The target is a DUF3224 domain-containing protein from Faecalibacterium, possibly a single domain of it.

Target sequence: MTEHRYQIQVSTQLGMRRGTLTWTEQGSALQGTLHFLHRANPFSGQVCSAGRRAFSGQIQTLVSRIPYQADCVLAGSGLTGTFHTASGDYSIVGEAFGPESTLSEETT

Starting minibinder: GLSEEEMRELRAMRDIFYLAVDFTIDDNPDLLAEAEARRRARGAENPEEAWDEDFYRRVLSRASRRYRRYMRRLLRALA

Folding the sequences together gives this model.
């Protein structure tokens, strides 16, 4: 199983915060973890065409829980996307990190 | 009662309020250390039991002016 790893910046109305997305893929399904605001939050979703990934979960924080639907595009070592939440959309920009194995599994 | 649209707006404001609390804790290492200690003492799986009104008041007193605007908007809507 291949692990995808991205360091991300999440832009909100309150400013930018850093986090990490990691996930594995089994066929068209994906499962992973969002590390954000001191919590590891599981998510699941789908591998889509043209480098797209769609997944959903909850951001469980120290004091709250924020459900979301995410849409991302992988291109080269980069990731761009959006968390869609009830309070608004939060932009995501990321870069791959760690072993180069995640890059070898990207297709054109 | 409130309409479905009004309820959506209140939930959105509540979510921003809690995000502002989380950002304030993240910006203040002493609050973060206290928050983590409380979670550890409570078994880590019951965050609401680790947090009381006194802790929230301390967090709110430390919130930046930007975050306070969102917090005050929600508090007025609930009053």
């Amino acid at each position: 199983m291949t692990e995808h790893r991205y360091q991300i910046q999440v832009s909100t109305q309150l400013g930018m915060r850093r986090g990490t997305l990691t996930w594995t893929e089994q066929g068209s399904a994906l499962q992973g973890t969002l590390h954000f605001l001191h919590r590891a939050n599981p998510f699941s979703g789908q591998v889509c065409s043209a480098g797209r990934r769609a997944f959903s979960g909850q951001i469980q924080t120290l004091v709250s829980r924020i459900p979301y639907q995410a849409d991302c595009v992988l291109a080269g070592s980069g990731l761009t996307g959006t968390f869609h939440t009830a309070s608004g959309d939060y932009s995501i920009v990321g870069e791959a990190f760690g072993p180069e194995s995640t890059l070898s599994e990207e297709t054109t | 009662g409130l309409s479905e649209e009004e309820m959506r707006e209140l939930r959105a404001m509540r979510d921003i309020f809690y995000l502002a609390v989380d950002f304030t804790i993240d910006d203040n290492p002493d609050l973060l250390a206290e928050a983590e200690a409380r979670r550890r003492a409570r078994g880590a799986e019951n965050p609401e039991e680790a947090w009381d009104e006194d802790f929230y008041r301390r967090v709110l007193s430390r919130a930046s002016r930007r975050y306070r605007r969102y917090m005050r908007r929600l508090l007025r809507a609930l009053a």

All structures and binding outcomes here are computer predictions, not measurements.

## Design 1: W51Y

Binder W51, in a loop, rests on target L62 and V63 and hydrogen bonds to the L62 backbone. The sequence containing W51Y is predicted to bind more tightly and becomes the incumbent. Y51 keeps the V63 contact, while binder R39 now bonds to the target L62 backbone and binder N46 to target R65. The smaller ring may let its neighbours settle closer.

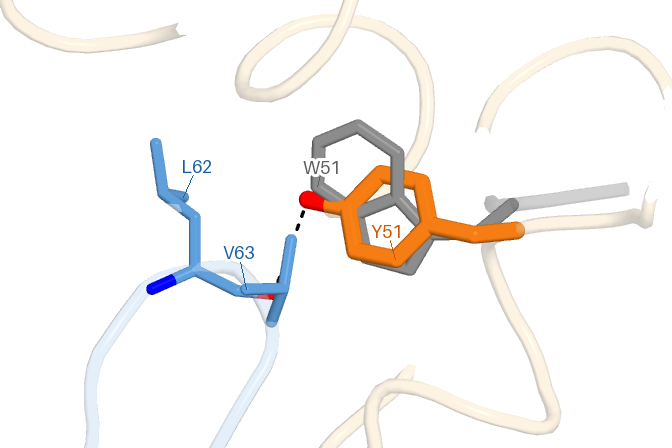
W51Y beside target L62 and V63, with the old side chain gray, the new one orange and target residues blue. Dashes in these pictures mark polar contacts in a single prediction; some don't hold up in repeat predictions, and the text doesn't count them.

## Design 2: A35R

Binder A35, in helix 2, only grazes target L62. With A35R, predicted binding falls sharply, and the incumbent stays. The complex has no reliable pose, so any explanation is tentative, but a long, charged side chain may not fit here.

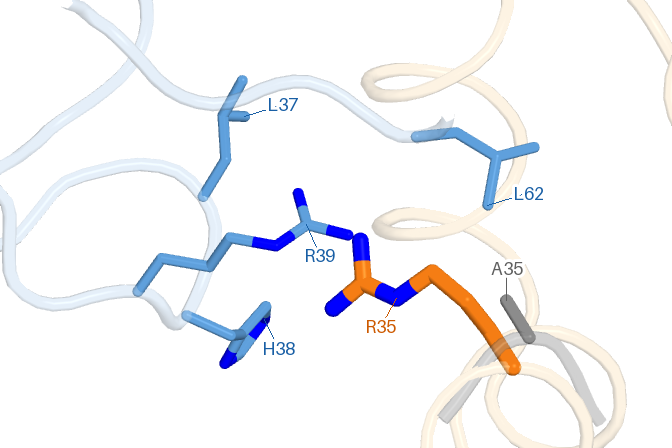
A35R with target L37, H38, R39 and L62.

## Design 3: L32Y and R72N

Binder L32, in helix 2, lies against target H38, while R72, in helix 4, has no persistent target contact. If the binder acquires L32Y and R72N, the complex is expected to be about as stable as before, so neither is kept. Y32 reaches target L62 as well as H38, and N72 stays off the interface. The added packing brings no evident benefit in this pairing.

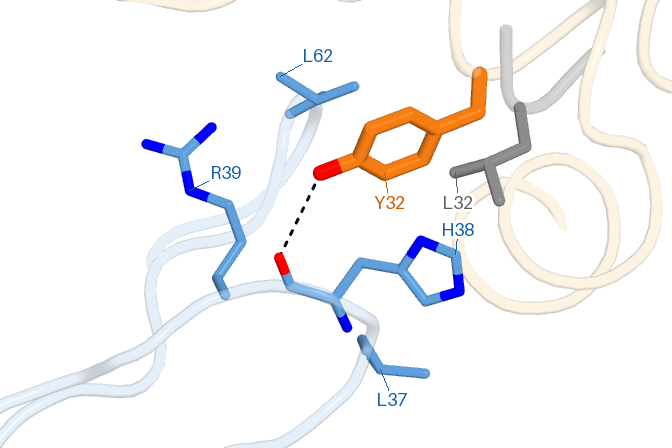
L32Y with target L37, H38, R39 and L62.

## Design 4: R66N

Binder R66, in helix 4, leans on target L14 and hydrogen bonds to its backbone. The R66N sequence is predicted to bind about as tightly as the incumbent and is set aside. N66 loses these contacts, which suggests they are dispensable, perhaps because other binder residues also cover L14.

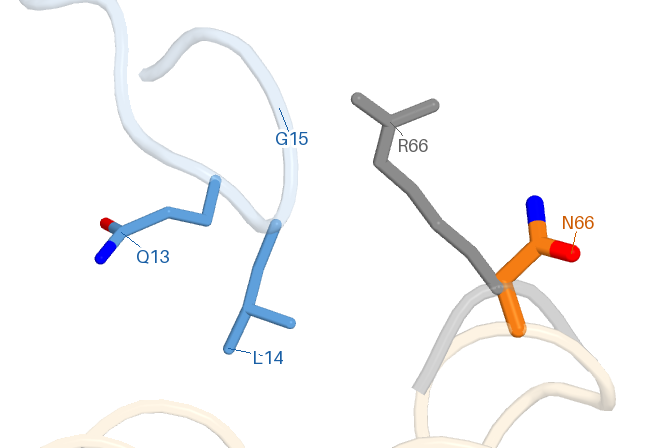
R66N with target Q13, L14 and G15.

## Design 5: D15Q

Binder D15, in helix 1, touches target S87. With D15Q, predicted binding goes up, and this design becomes the incumbent. Q15 packs against target I66 and S87 and hydrogen bonds to T85, S87 and Y90. Glutamine is longer than aspartate, uncharged, and able to donate as well as accept hydrogen bonds, which probably suits this hydroxyl-rich patch.

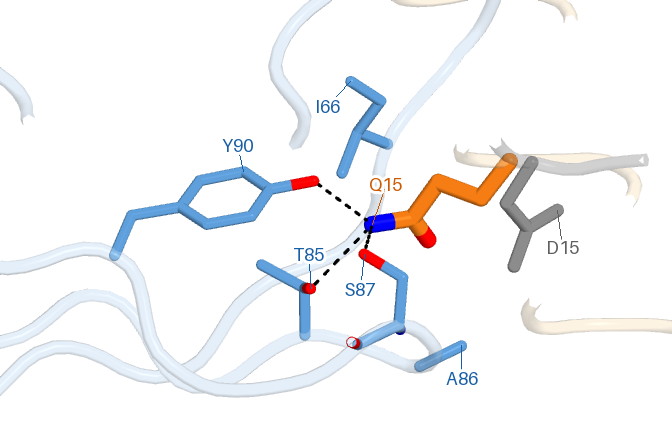
D15Q with target I66, T85, A86, S87 and Y90.

## Design 6: Q15N and Y67H

Binder Q15 holds that polar network, and Y67, in helix 4, sits against target L14. With Q15N and Y67H, the modelled complex is less stable, and both are dropped. H67 still touches L14 and bonds to its backbone, but N15 retains only the S87 contact. The shorter amide seems unable to reach its partners, though Y67H may share the blame.

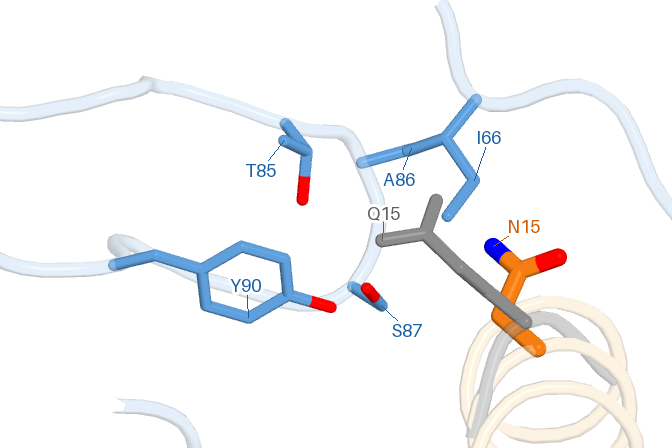
Q15N with target I66, T85, A86, S87 and Y90.

## Design 7: E36D and Y56N

Binder E36, in helix 2, contacts target L62, and Y56, in helix 3, contacts target V63. The sequence containing E36D and Y56N is predicted to bind far more loosely and is discarded. Both shorter residues hardly reach their partners, and the hydrogen bonds from binder R39 and N46 disappear. Reduced cover over the hydrophobic L62 and V63 is a plausible cause, but the two mutations cannot be separated.

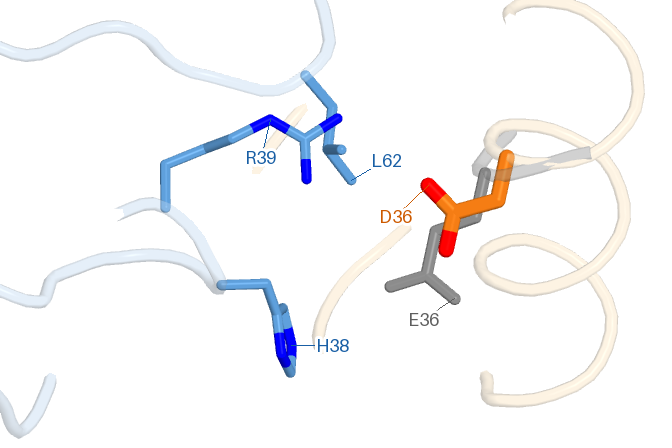
E36D with target H38, R39 and L62.

## Design 8: A35R

A35R returns, now in the incumbent carrying Q15, where binder A35 still just brushes target L62. Predicted binding drops steeply, and the incumbent stands. R35 packs against L62 but brings its positive charge close to target R39, while binder D22 loses its hydrogen bond to target S64. Repulsion and crowding would account for both arginine results.

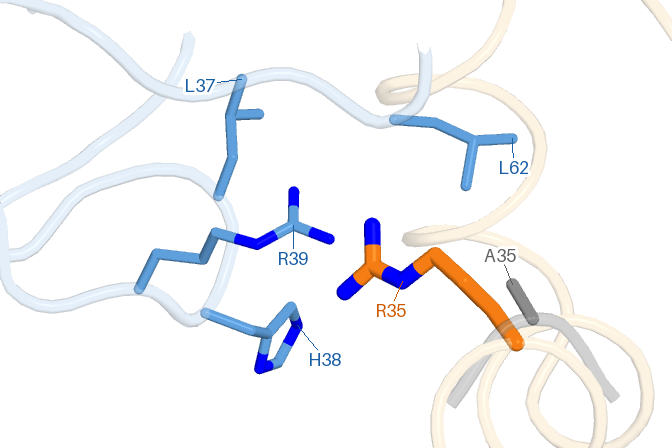
A35R with target L37, H38, R39 and L62.

## Design 9: N46D

Binder N46, in a loop, hydrogen bonds to target R65. Assuming the binder acquires N46D, the complex should be about as stable in the model, so N46 stays. D46 forms a salt bridge with R65, while binder D22 loses its bond to target S64. A charge pair may gain little over a neutral bond when water competes for both partners.

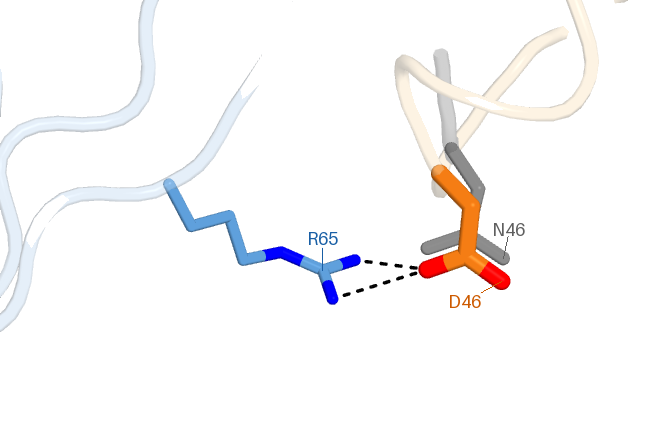
N46D with target R65.

## Design 10: I16L

Binder I16, in helix 1, touches target L14 and S87. The I16L sequence is predicted to bind about as tightly and is not carried forward. L16 keeps L14 and trades S87 for target Q13. Either hydrophobic shape appears to serve.

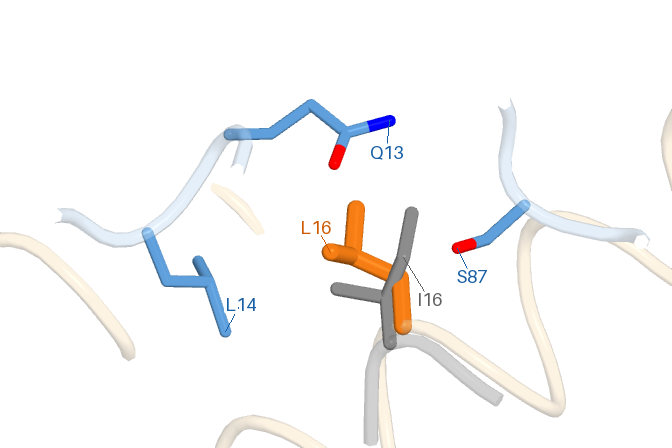
I16L with target Q13, L14 and S87.

## Design 11: I16D and L19V

Binder I16 contacts target L14 and S87, and L19, one turn along helix 1, contacts target T12 and L14. With I16D and L19V, predicted binding plunges, and both are rejected. No dependable pose emerges. A charge beside L14 could be costly, as could a shorter side chain at 19, and both substitutes favor helices less. Their shares are unknown.

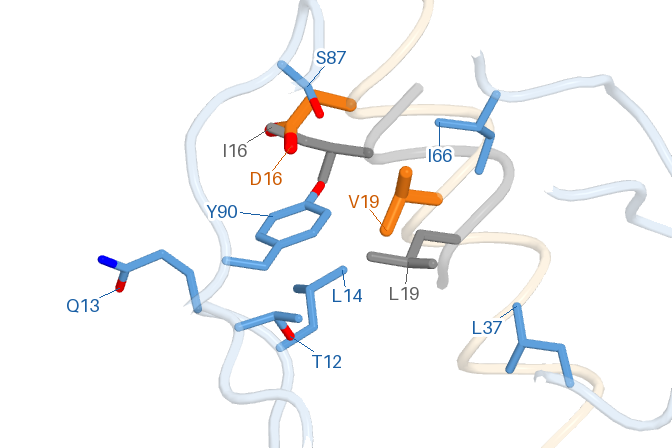
L19V and I16D with target T12, Q13, L14, L37, I66, S87 and Y90.

## Design 12: E48A

Binder E48, in a loop, makes only glancing contact with target R65. With E48A, the computed stability of the complex is about the same, and the incumbent remains. A48 forms a backbone-to-backbone hydrogen bond with target V63, but binder D22 and Y56 lose V63 and N46 loses its bond to target R65. These changes may cancel.

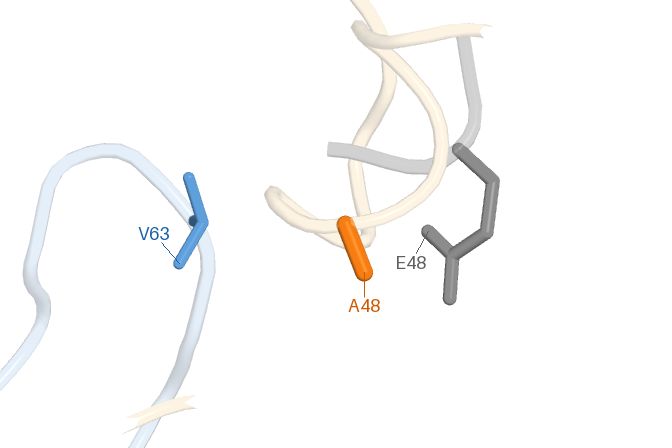
E48A with target V63, the old binder laid onto the new pose.

## Design 13: Y51T

In the current incumbent's structure, binder Y51 covers target L62 and V63 and bonds to the L62 backbone. The Y51T sequence is predicted to bind much more loosely and is dropped. T51 scarcely reaches V63, and binder R39 and N46 lose their hydrogen bonds to the target. Taken with W51Y, this suggests that the site needs a large ring and that tyrosine fits better than tryptophan.

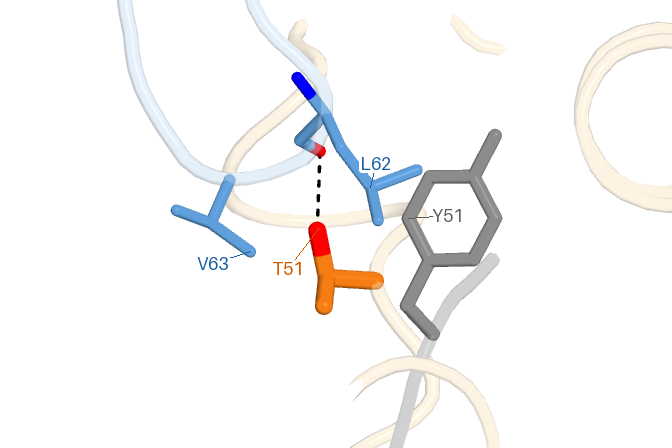
Y51T with target L62 and V63.

## Design 14: V21I and F23L

In helix 1, binder V21 touches target V63, while F23 lies across target L14, G15, R17 and L37. With V21I and F23L, predicted binding stays about level, and neither is kept. I21 holds V63, and L23 retains all those partners except G15. Hydrophobic bulk seems to matter more than a ring at 23, although opposing effects could be hidden in the pair.

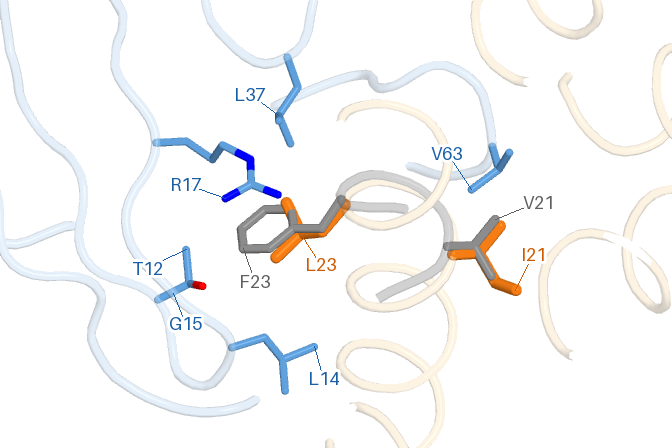
F23L and V21I with target T12, L14, G15, R17, L37 and V63.

## Design 15: Y18L and I25L

In helix 1, binder Y18 contacts target V63 and S64, and I25 skims target L62 and V63. Given Y18L and I25L, the complex is predicted to be more stable, and both enter the incumbent. L18 keeps only V63, L25 remains marginal, and binder F23 gains target T12, while binder N46 and Y51 lose hydrogen bonds. The contacts do not explain the gain. Leucine's preference for helices may help at either position.

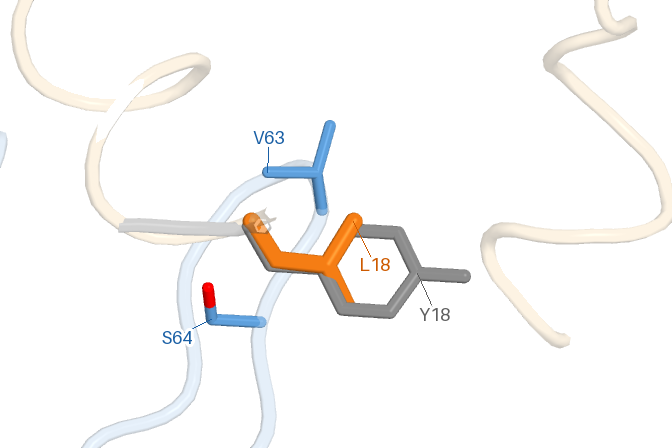
Y18L with target V63 and S64.

## Design 16: L32Y and S61A

Binder L32 rests on target H38, and S61, in helix 3, makes no lasting target contact. The sequence containing L32Y and S61A is predicted to bind about as tightly, so the incumbent is unchanged. Y32 again adds target L62, and A61 stays off the interface. Binder F23 loses target T12 and G15, which may offset the extra packing.

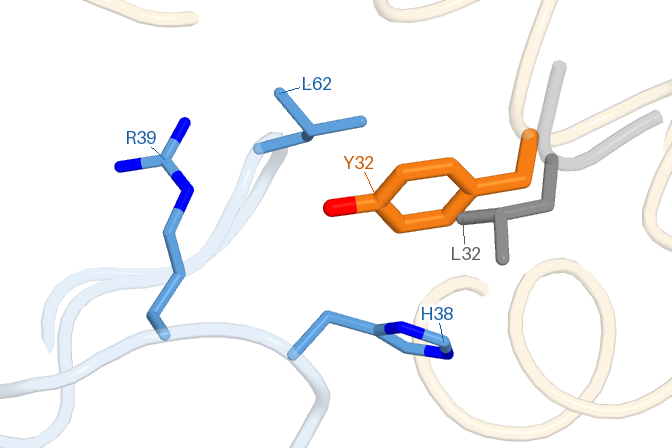
L32Y with target H38, R39 and L62.

## Design 17: L32Y and L60Y

Binder L32 again starts against target H38, and L60, in helix 3, has no consistent target contact. With L32Y and L60Y, predicted binding rises, and this design becomes the incumbent. Y32 spans target H38 and L62, while Y60 does not engage the target. Binder N46 regains its bond to target R65, and binder Y70 bonds to the target Q13 backbone. Since the other L32Y pairings were neutral, Y60 may act indirectly through the binder's fold, but neither mutation is tested alone.

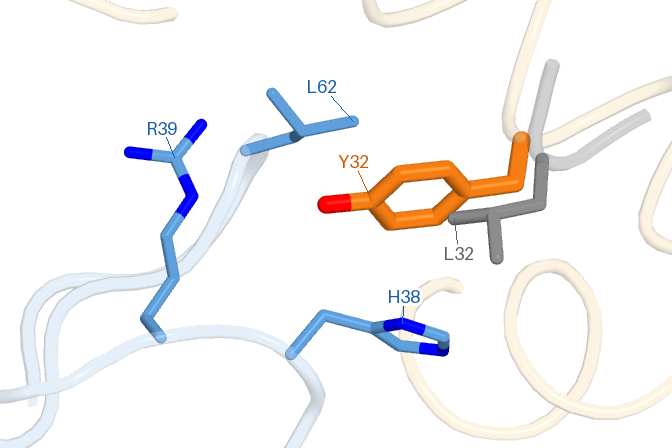
L32Y with target H38, R39 and L62.

## Design 18: E49D

Binder E49, in a loop, has no regular contact with the target. With E49D, the complex is expected to be about as stable, and E49 is retained. D49 also stays clear of the target, and a few contacts gained elsewhere bring no evident benefit. Preserving the charge away from the interface probably disturbs little.

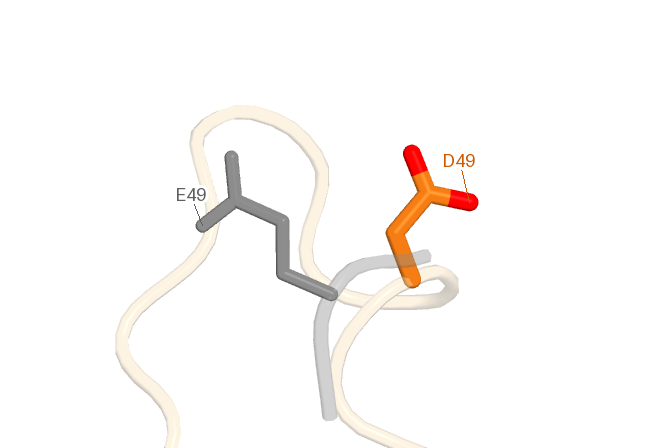
E49D, with no target residue close enough to be drawn.

## Design 19: Y32R

Binder Y32 lies against target H38 and L62. The Y32R sequence is predicted to bind about as tightly, and the incumbent stays. R32 gives up L62 but packs against H38 and hydrogen bonds to it. The new bond may compensate for the lost packing, and the position evidently tolerates varied chemistry.

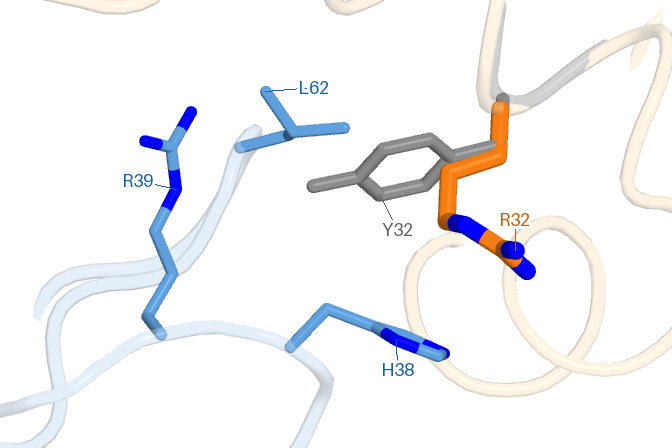
Y32R with target H38, R39 and L62.

## What the predictions favor

The best overall is design 17, carrying D15Q, Y18L, I25L, L32Y, W51Y and L60Y. Its modelled interface is confident, and it is predicted to bind far better than the starting design.

Final sequence: GLSEEEMRELRAMRQIFLLAVDFTLDDNPDLYAEAEARRRARGAENPEEAYDEDFYRRVYSRASRRYRRYMRRLLRALA

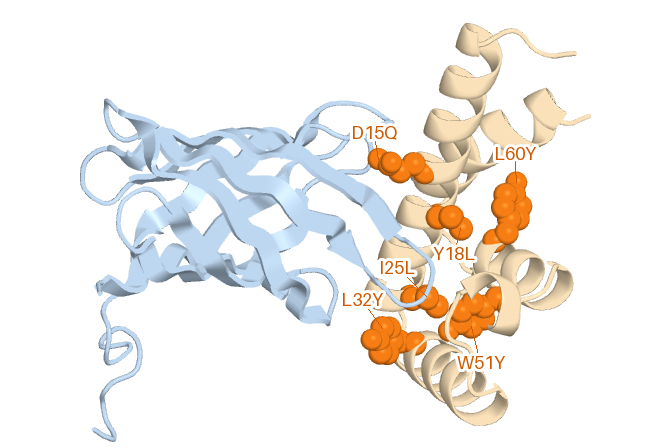
The final complex, with the target pale blue, the binder pale orange and side chains that differ from the start as orange spheres.

The predictions favor hydrophobic cover over two parts of the target. Around target L62 and V63, the binder supplies L18, V21, Y32 and Y51, and position 51 needs an aromatic ring, preferably tyrosine. Around target L14, it supplies L19, F23, Y67 and Y70, with I16 nearby. Conservative hydrophobic swaps appear tolerated at binder positions 16, 21 and 23.

Among polar positions, the clearest preference is for glutamine at binder 15, long enough to reach target T85, S87 and Y90. Binder D22 bonds to target T61 and S64, and binder D26 and D27 pair with target R17. These aspartates are never mutated, so their importance is inferred from the structures alone. Binder position 46 accepts asparagine or aspartate opposite target R65, and positions 32, 48, 49 and 66 show room for change.

The predictions argue against arginine at binder 35, close to target R39, and against a small side chain such as threonine at 51. They also disfavor the pairs I16D with L19V, E36D with Y56N, and Q15N with Y67H, each of which shortens side chains that contact the target.